User: An exposed phenylalanine at the end of a helix marks this site on integrin alpha-L from Folsomia candida. How does the starting minibinder meet it?

Target: MAQFKTISIKFTHWPHLFFKWKDTASKLLIYSKSIKKCATTLTIGEKAAEENPSIAALFLLAYLIRPKSKKTSLLGSVESFIMVNSEPKYNEFLDNKLDLYPQVYLVGSKESLIFEDFLVIFKRKIVKCTSVMEAVDLAFKSFYVFNIEFPTTCYGAWQFLDYVIYKMKPICPVMSSVKELAAFVQ

Starting binder: MTRFERFIEWLEGGVSDVLKDLVEKLREKYKKALRYDANNGDSSAFDELFDIFLSFLKKIYKKQ

Backbone model:
């Protein structure tokens, strides 16, 4: 029986996503004065944000780099990046045919940052992951594999991850707001 | 250059020899999916690409 004993990730593209995001998330929270702001603005509990800064910073990211379109509310922008629902209502999602891009969908509570399921939904497929970071990583790579533009409602959040964490060579111009935030969190 | 080609370039900069075979399989399925969708509008080649992509990621995730 042949068996992969080890896969060495030389350039740390995969394992560094978790470590690089932790450092960046801490800096984003400092930048925004942000544990109280997460509570008041994003309805994320202060203790939850303190205990899970990497997850809280993802929601904060979608808020900090708002869409260029003035038609999208703050809540709509955040939900288009990472949707949270207390119940698994994906039948309604699929029936409305709104699966035009890989959608991160968490079943659980944004207030506590405790989740039962970590999903990516795309083209009527539901992929169950084991963590928020795994779901975000799968969705990110799906945009590239399936040649899909980042959605305009949360474009900056995805482009920030691309620019700071993944460091793909740019296909599109990097938004100035992405560059400005990235410069702060180096 | 497409987003897929950028992703492959990014992977090739960091993958081991074992993963290179899987990257080649992914590239082949992607080319098939593009040709098939252009000709027929059928999603079956897309489903095959999706399955290979998930299998590839599961191997990466399990090896961390």
């Amino acid at each position: 029986m042949a068996q992969f004993k080890t896969i060495s990730i030389k350039f740390t593209h995969w394992p560094h996503l978790f470590f690089k995001w932790k450092d960046t998330a801490s800096k984003l929270l400092i930048y925004s004065k942000s544990i109280k702001k997460c509570a008041t603005t994003l309805t994320i509990g202060e203790k939850a944000a303190e205990e899970n800064p990497s997850i809280a910073a993802l929601f904060l990211l979608a808020y900090l780099i708002r869409p260029k379109s003035k038609k999208t509310s703050l809540l709509g922008s955040v939900e288009s990046f990472i949707m949270v629902n207390s119940e698994p209502k994906y039948n309604e999602f699929l029936d409305n045919k709104l699966d035009l891009y890989p959608q991160v969908y968490l079943v659980g509570s944004k207030e506590s940052l405790i989740f039962e399921d970590f999903l990516v939904i795309f083209k009527r497929k539901i992929v169950k992951c084991t963590s928020v970071m795994e779901a975000v990583d799968l969705a990110f790579k799906s945009f590239y594999v399936f040649n899909i533009e980042f959605p305009t409602t949360c474009y900056g959040a995805w482009q920030f991850l691309d620019y700071v964490i993944y460091k793909m060579k740019p296909i599109c111009p990097v938004m100035s707001s992405v560059k400005e935030l990235a410069a702060f969190v180096q | 250059m497409t987003r897929f080609e950028r992703f492959i370039e990014w992977l090739e900069g960091g993958v081991s020899d074992v993963l290179k075979d899987l990257v080649e399989k992914l590239r082949e399925k992607y080319k098939k999916a593009l040709r098939y969708d252009a000709n027929n509008g059928d999603s079956s080649a897309f489903d095959e690409l999706f399955d290979i992509f998930l299998s590839f990621l599961k191997k990466i995730y399990k090896k961390q």

Expert: That residue is the target's F146, and binder F46, L49, F50 and F53, all in helix 3, gather around it. The binder's helix 1 lies along target Y144, V145 and nearby loops. All structures and outcomes here are computed by structure prediction, not measured.

User: For the first trial, assess whether L54->M damages binding.

Expert: It doesn't; predicted binding is stable. In helix 3, methionine keeps leucine's contacts with target V127 and L138 and also reaches I9, to no evident benefit. The starting binder remains the working design.

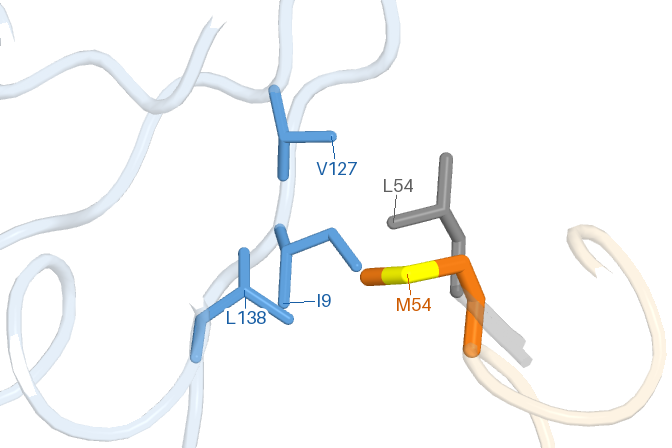
L54->M beside target I9, V127 and L138, with the old side chain gray, the new one orange and target residues blue. Here and below, any dashes link polar atoms that lie close in one sampled model; the text counts only contacts that most of the models share.

User: Say we engineer in R3->G, S16->A, F53->S and K63->L. Gain, loss, or no real change?

Expert: A predicted loss. Binder S16 and K63 have no steady target contacts, but R3 lies against target Y144 and the N147 loop, and F53 against L138, V145 and F146. The variant has no reliable placement. Removing those large side chains is a plausible cause, though no mutation is isolated.

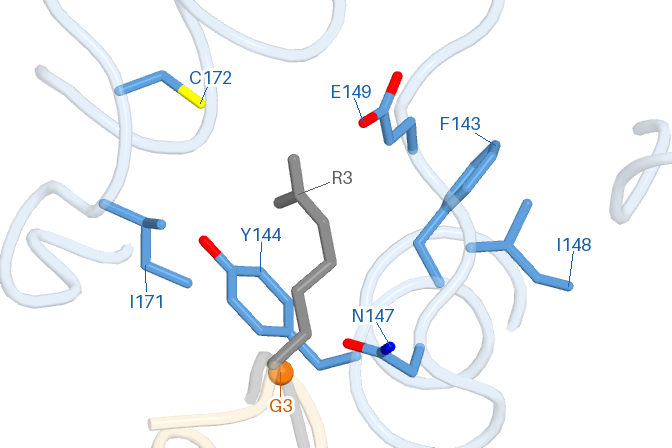
R3->G near target Y144, N147, I148 and E149.

User: Following R6->E, G13->F, Y61->W and K63->V, how does the binder compare with the working design?

Expert: It is predicted to bind worse. Binder R6 originally hydrogen-bonds to the backbone of target K169 and P170, and binder Y61 to target D137, while G13 and K63 have no steady partners. The variant cannot be placed confidently, so the blame stays unassigned.

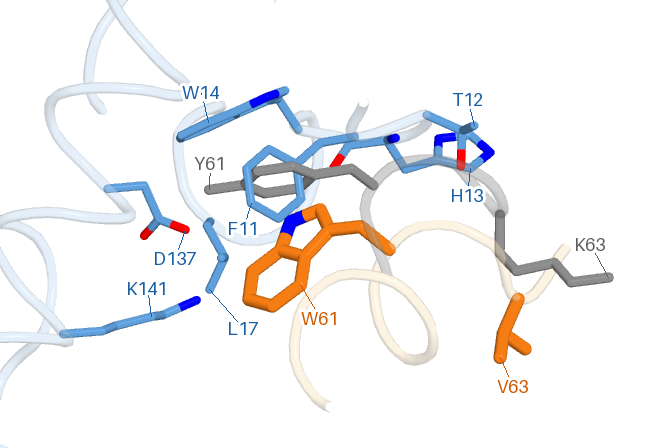
Y61->W and K63->V with target W14, D137 and K141.

User: Assess whether Y61->S alone damages binding.

Expert: It doesn't; modelled binding holds. Near the end of helix 3, serine gives up tyrosine's contact with target W14 and its hydrogen bond to D137, touching F11 instead. Those tyrosine contacts seem dispensable, but the working design stays unchanged.

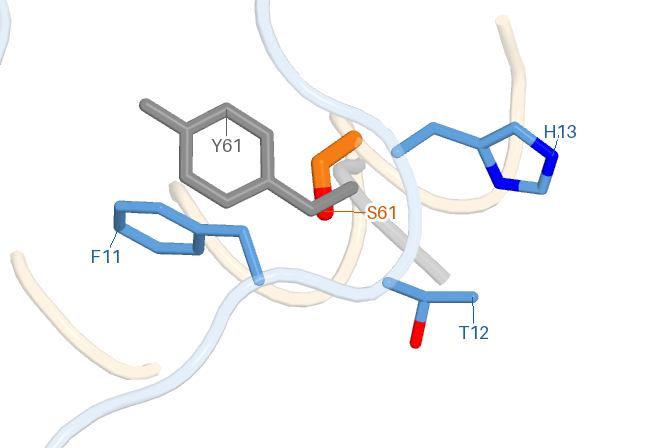
Y61->S near target F11, T12 and H13, with the old binder laid onto the new pose.

User: Say we introduce W10->E. Gain, loss, or no real change?

Expert: A computed loss. This helix 1 tryptophan rests against target K141, Y166 and M168 and hydrogen-bonds to the Y166 backbone. With glutamate, no dependable complex emerges, perhaps because it offers less surface and cannot donate a hydrogen bond to a backbone carbonyl.

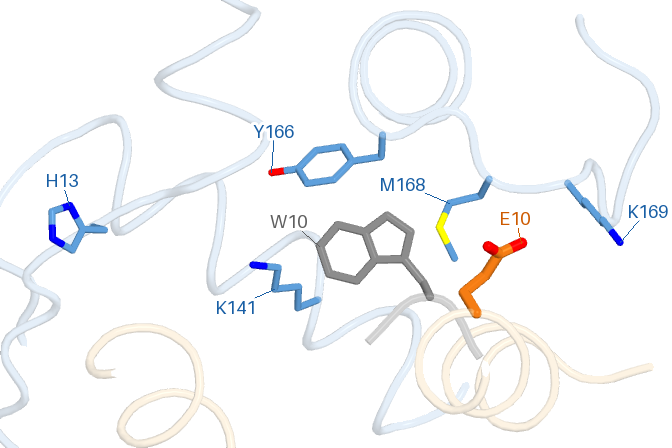
W10->E beside target K141, Y166 and M168.

User: Following W10->R, G14->P, F50->L and K63->L, how does binding compare?

Expert: It is predicted to be far worse. The mutations replace that same tryptophan, shrink a side chain touching target K125, V127 and F146, and put proline in a binder loop. Proline might strain the loop, but the bound arrangement is uncertain and the effects cannot be separated.

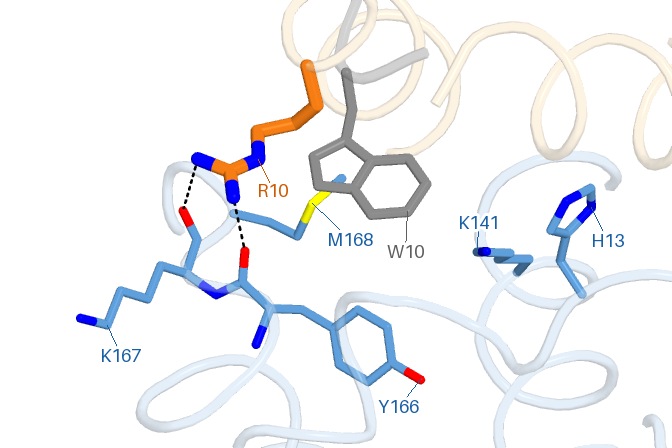
W10->R near target Y166, K167 and M168.

User: Assess whether F50->D damages binding.

Expert: It does; predicted binding suffers. The binder's ring covers target K125, V127 and F146, and the aspartate variant finds no convincing fit. Despite the nearby lysine, a short, charged group probably suits this largely nonpolar patch poorly, since burying it means stripping away water.

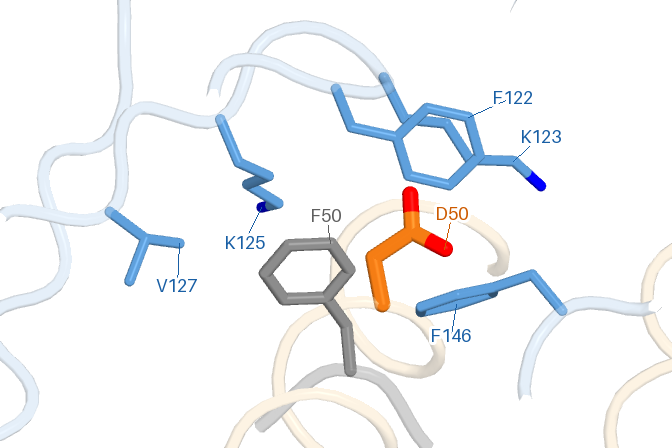
F50->D beside target K125, V127 and F146.

User: Say we engineer in A33->Y. Gain, loss, or no real change?

Expert: A large predicted gain. Alanine, in helix 2, makes no steady target contact. Tyrosine reaches target F146, packing against it and hydrogen-bonding to its backbone, while binder F46 adds contact with target K125. A ring tipped with a hydroxyl seems well suited to a helix end, where nonpolar surface and free backbone groups sit together. A33->Y joins the working design.

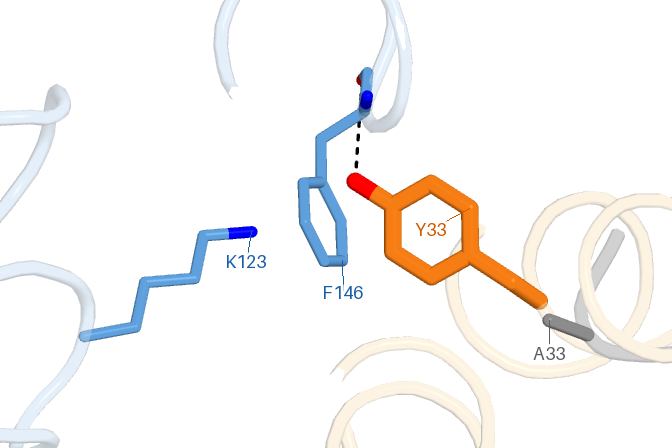
A33->Y with target K123 and F146.

User: Following F7->Y, W10->Y, F53->E and Y61->F, how does the binder compare with that new reference?

Expert: It is expected to bind far worse. All four original residues touch the target, and the variant has no trustworthy placement. F53->E is a reasonable suspect, putting charge where a ring meets target L138, V145 and F146, but this trial does not single it out.

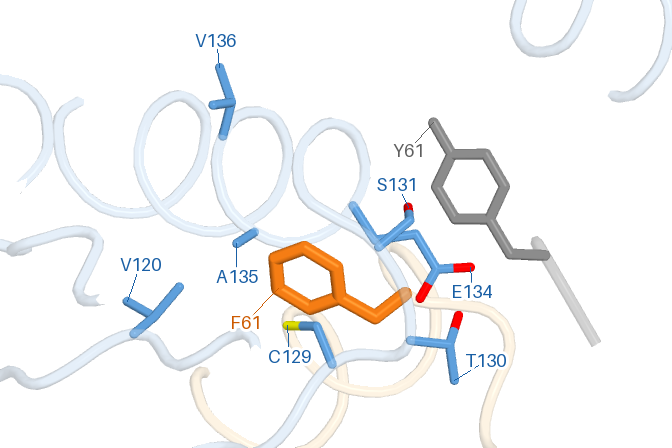
Y61->F with target V120, C129 and E134, the variant laid onto the earlier design's pose.

User: Assess whether F4->Y damages binding.

Expert: It does; computed binding weakens. Either helix 1 residue touches target V145 and shares a backbone hydrogen bond with Y144, so the local contacts don't explain it. Elsewhere, binder R3 trades packing against target N147 and I148 for F150, and binder W10 loses its bond to target Y166. The added hydroxyl may shift the helix.

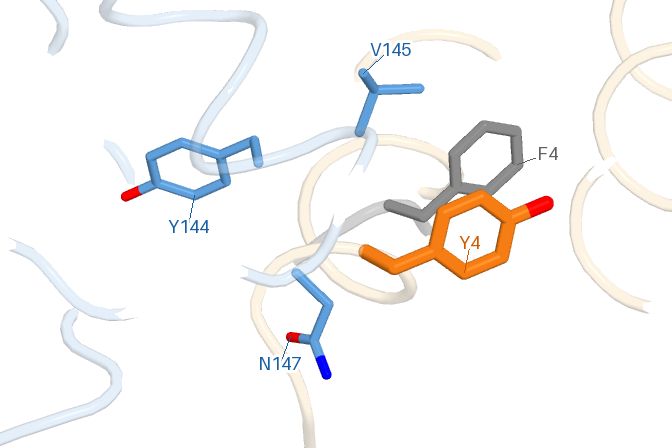
F4->Y beside target Y144, V145 and N147.

User: Say we combine T2->N, W10->K, L22->E and F50->L. Gain, loss, or no real change?

Expert: A predicted gain. Binder K10 gives up tryptophan's packing against target W14, K141 and Y166, but keeps M168 and hydrogen-bonds to the backbones of both Y166 and K167. Binder L50 retains target K125 and F146 while exchanging V127 for I7. Binder N2 only grazes the target, and E22 has no steady contact.

Lysine's amino group plausibly suits those backbone carbonyls, but no mutation earns the credit alone. F50->L also appears in an earlier set that fares far worse, so a group's outcome says little about each member. All four enter the working design.

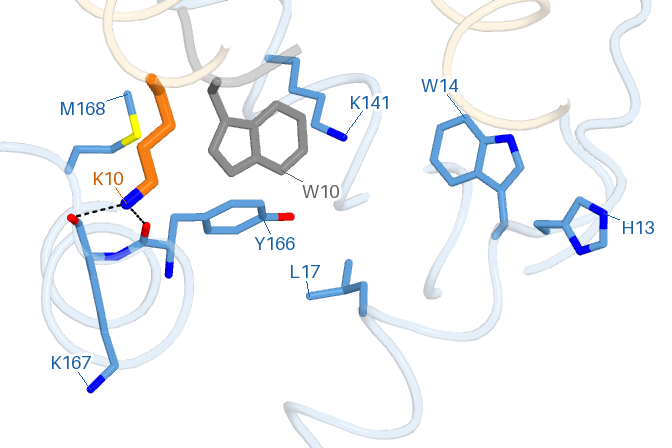
W10->K near target Y166, K167 and M168.

User: Following F7->Y, how does binding compare?

Expert: It is predicted to be comparable. In helix 1, tyrosine keeps target K141 and V145 but leaves Y144. Binder L11 gains contact with target F140 and Y166, while binder E9 loses its salt bridge to target K169. The changes may offset one another, and F7 stays.

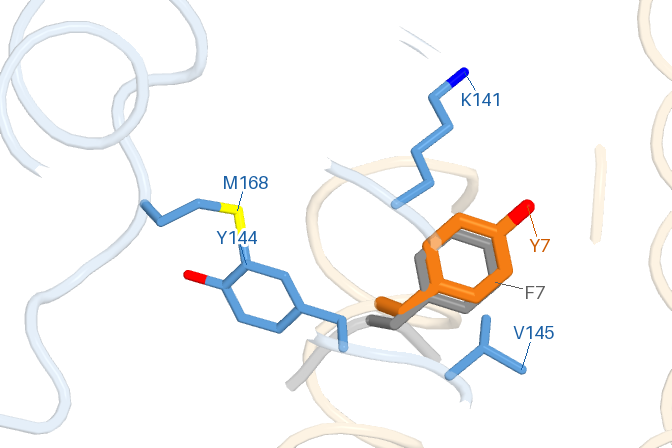
F7->Y beside target K141, Y144 and V145.

User: Assess whether F7->L damages binding.

Expert: It doesn't; predicted binding is steady. Leucine keeps target K141 and Y144 while losing V145, suggesting that an aromatic ring is optional here. The mutation is not carried forward.

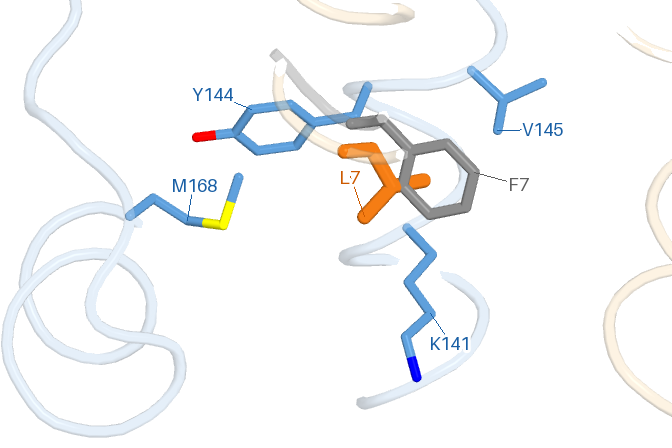
F7->L beside target K141, Y144 and V145.

User: Say we introduce R3->Q. Gain, loss, or no real change?

Expert: No real change in modelled binding. Glutamine still meets target Y144 and N147 but no longer reaches I148, E149 or I171. New hydrogen bonds, from binder R6 to target Y144 and binder N39 to target K123, may compensate. The working design keeps R3.

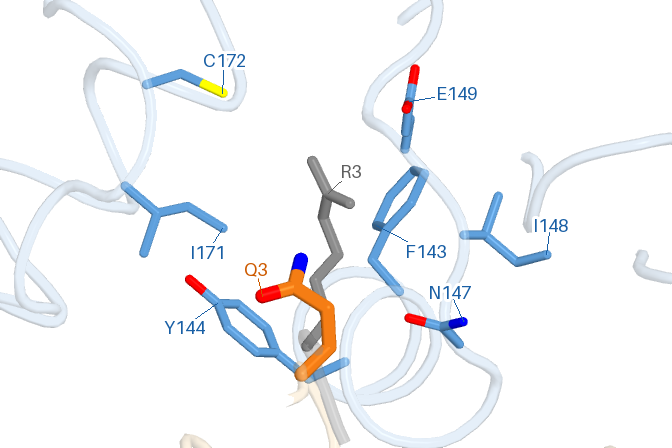
R3->Q near target Y144, N147, E149 and I171.

User: Following Y61->S in this working design, how does binding compare?

Expert: Again it is predicted to be comparable. Serine keeps contact with target F11 and swaps hydrogen bonds to D137 and K141 for one to the T12 backbone. The exchange appears even, and Y61 stays.

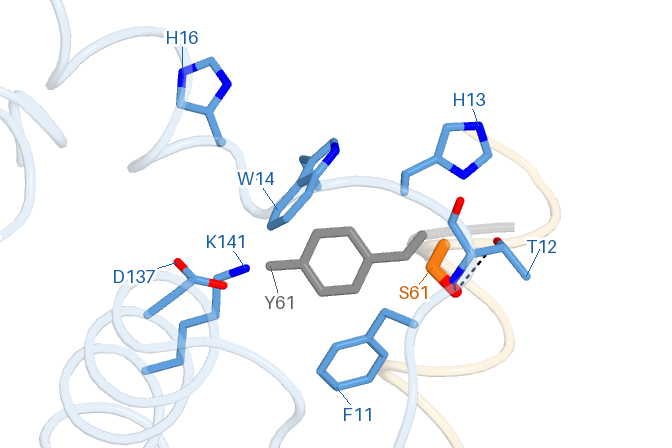
Y61->S with target F11, T12, D137 and K141.

User: Assess whether Y61->D damages binding.

Expert: It doesn't; predicted binding improves. Aspartate also lets go of target D137 and K141, but nestles against F11 and T12 and hydrogen-bonds to the side chains and backbones of T12 and H13. Binder K58 adds a bond to the backbone of target K10, and binder Q64 touches target H13. A short carboxylate probably engages this loop's donors more fully than serine can. The mutation is kept.

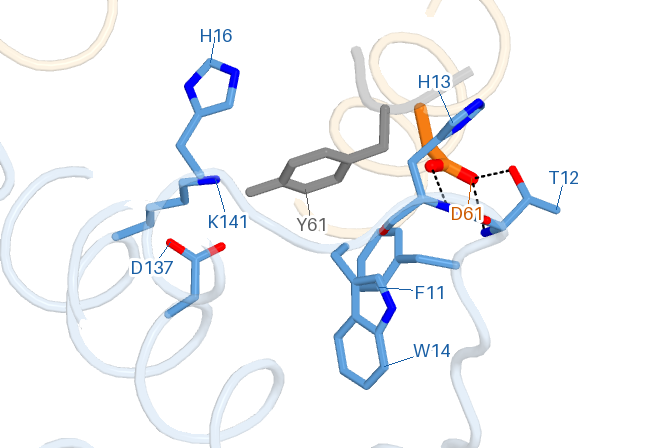
Y61->D beside target F11, T12 and H13.

User: Which design comes out best overall?

Expert: The one carrying T2->N, W10->K, L22->E, A33->Y, F50->L and Y61->D. It is predicted to bind far better than the start, with a confidently modelled interface.

Final binder: MNRFERFIEKLEGGVSDVLKDEVEKLREKYKKYLRYDANNGDSSAFDELLDIFLSFLKKIDKKQ

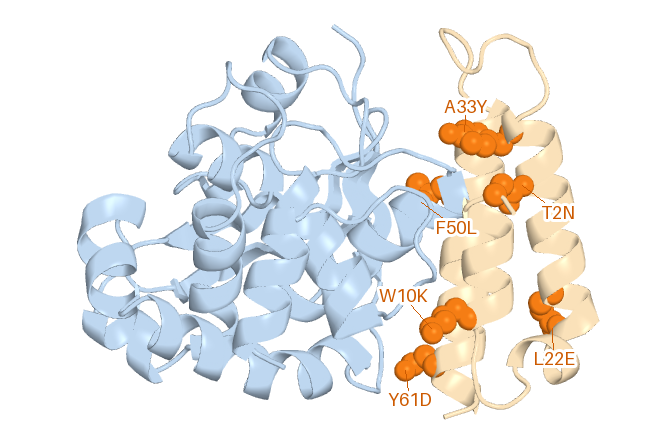
The whole final complex, with the target pale blue, the binder pale orange and side chains that differ from the start as orange spheres.

User: What does this target want from a binder?

Expert: The predictions favor a nonpolar helix 3 face, with binder F46, L49, L50, F53 and L54 covering the patch around target L138, V145 and F146. Tyrosine at binder position 33 adds packing and a backbone hydrogen bond at target F146, the clearest gain from a single mutation.

At the edges, they favor polar partners for the target's loops: aspartate at binder position 61 for target T12 and H13, and a hydrogen-bond donor such as lysine or tryptophan at position 10 for the backbone around target Y166 and K167. Binder R3, F4, R6 and F7 line the region around target Y144 and V145.

There is room in the binder for glutamine at 3, leucine or tyrosine at 7, and methionine at 54. The predictions disfavor glutamate at 10, aspartate at 50 and tyrosine at 4. Polar replacements for F53 also look risky, though that evidence comes only from combined mutations.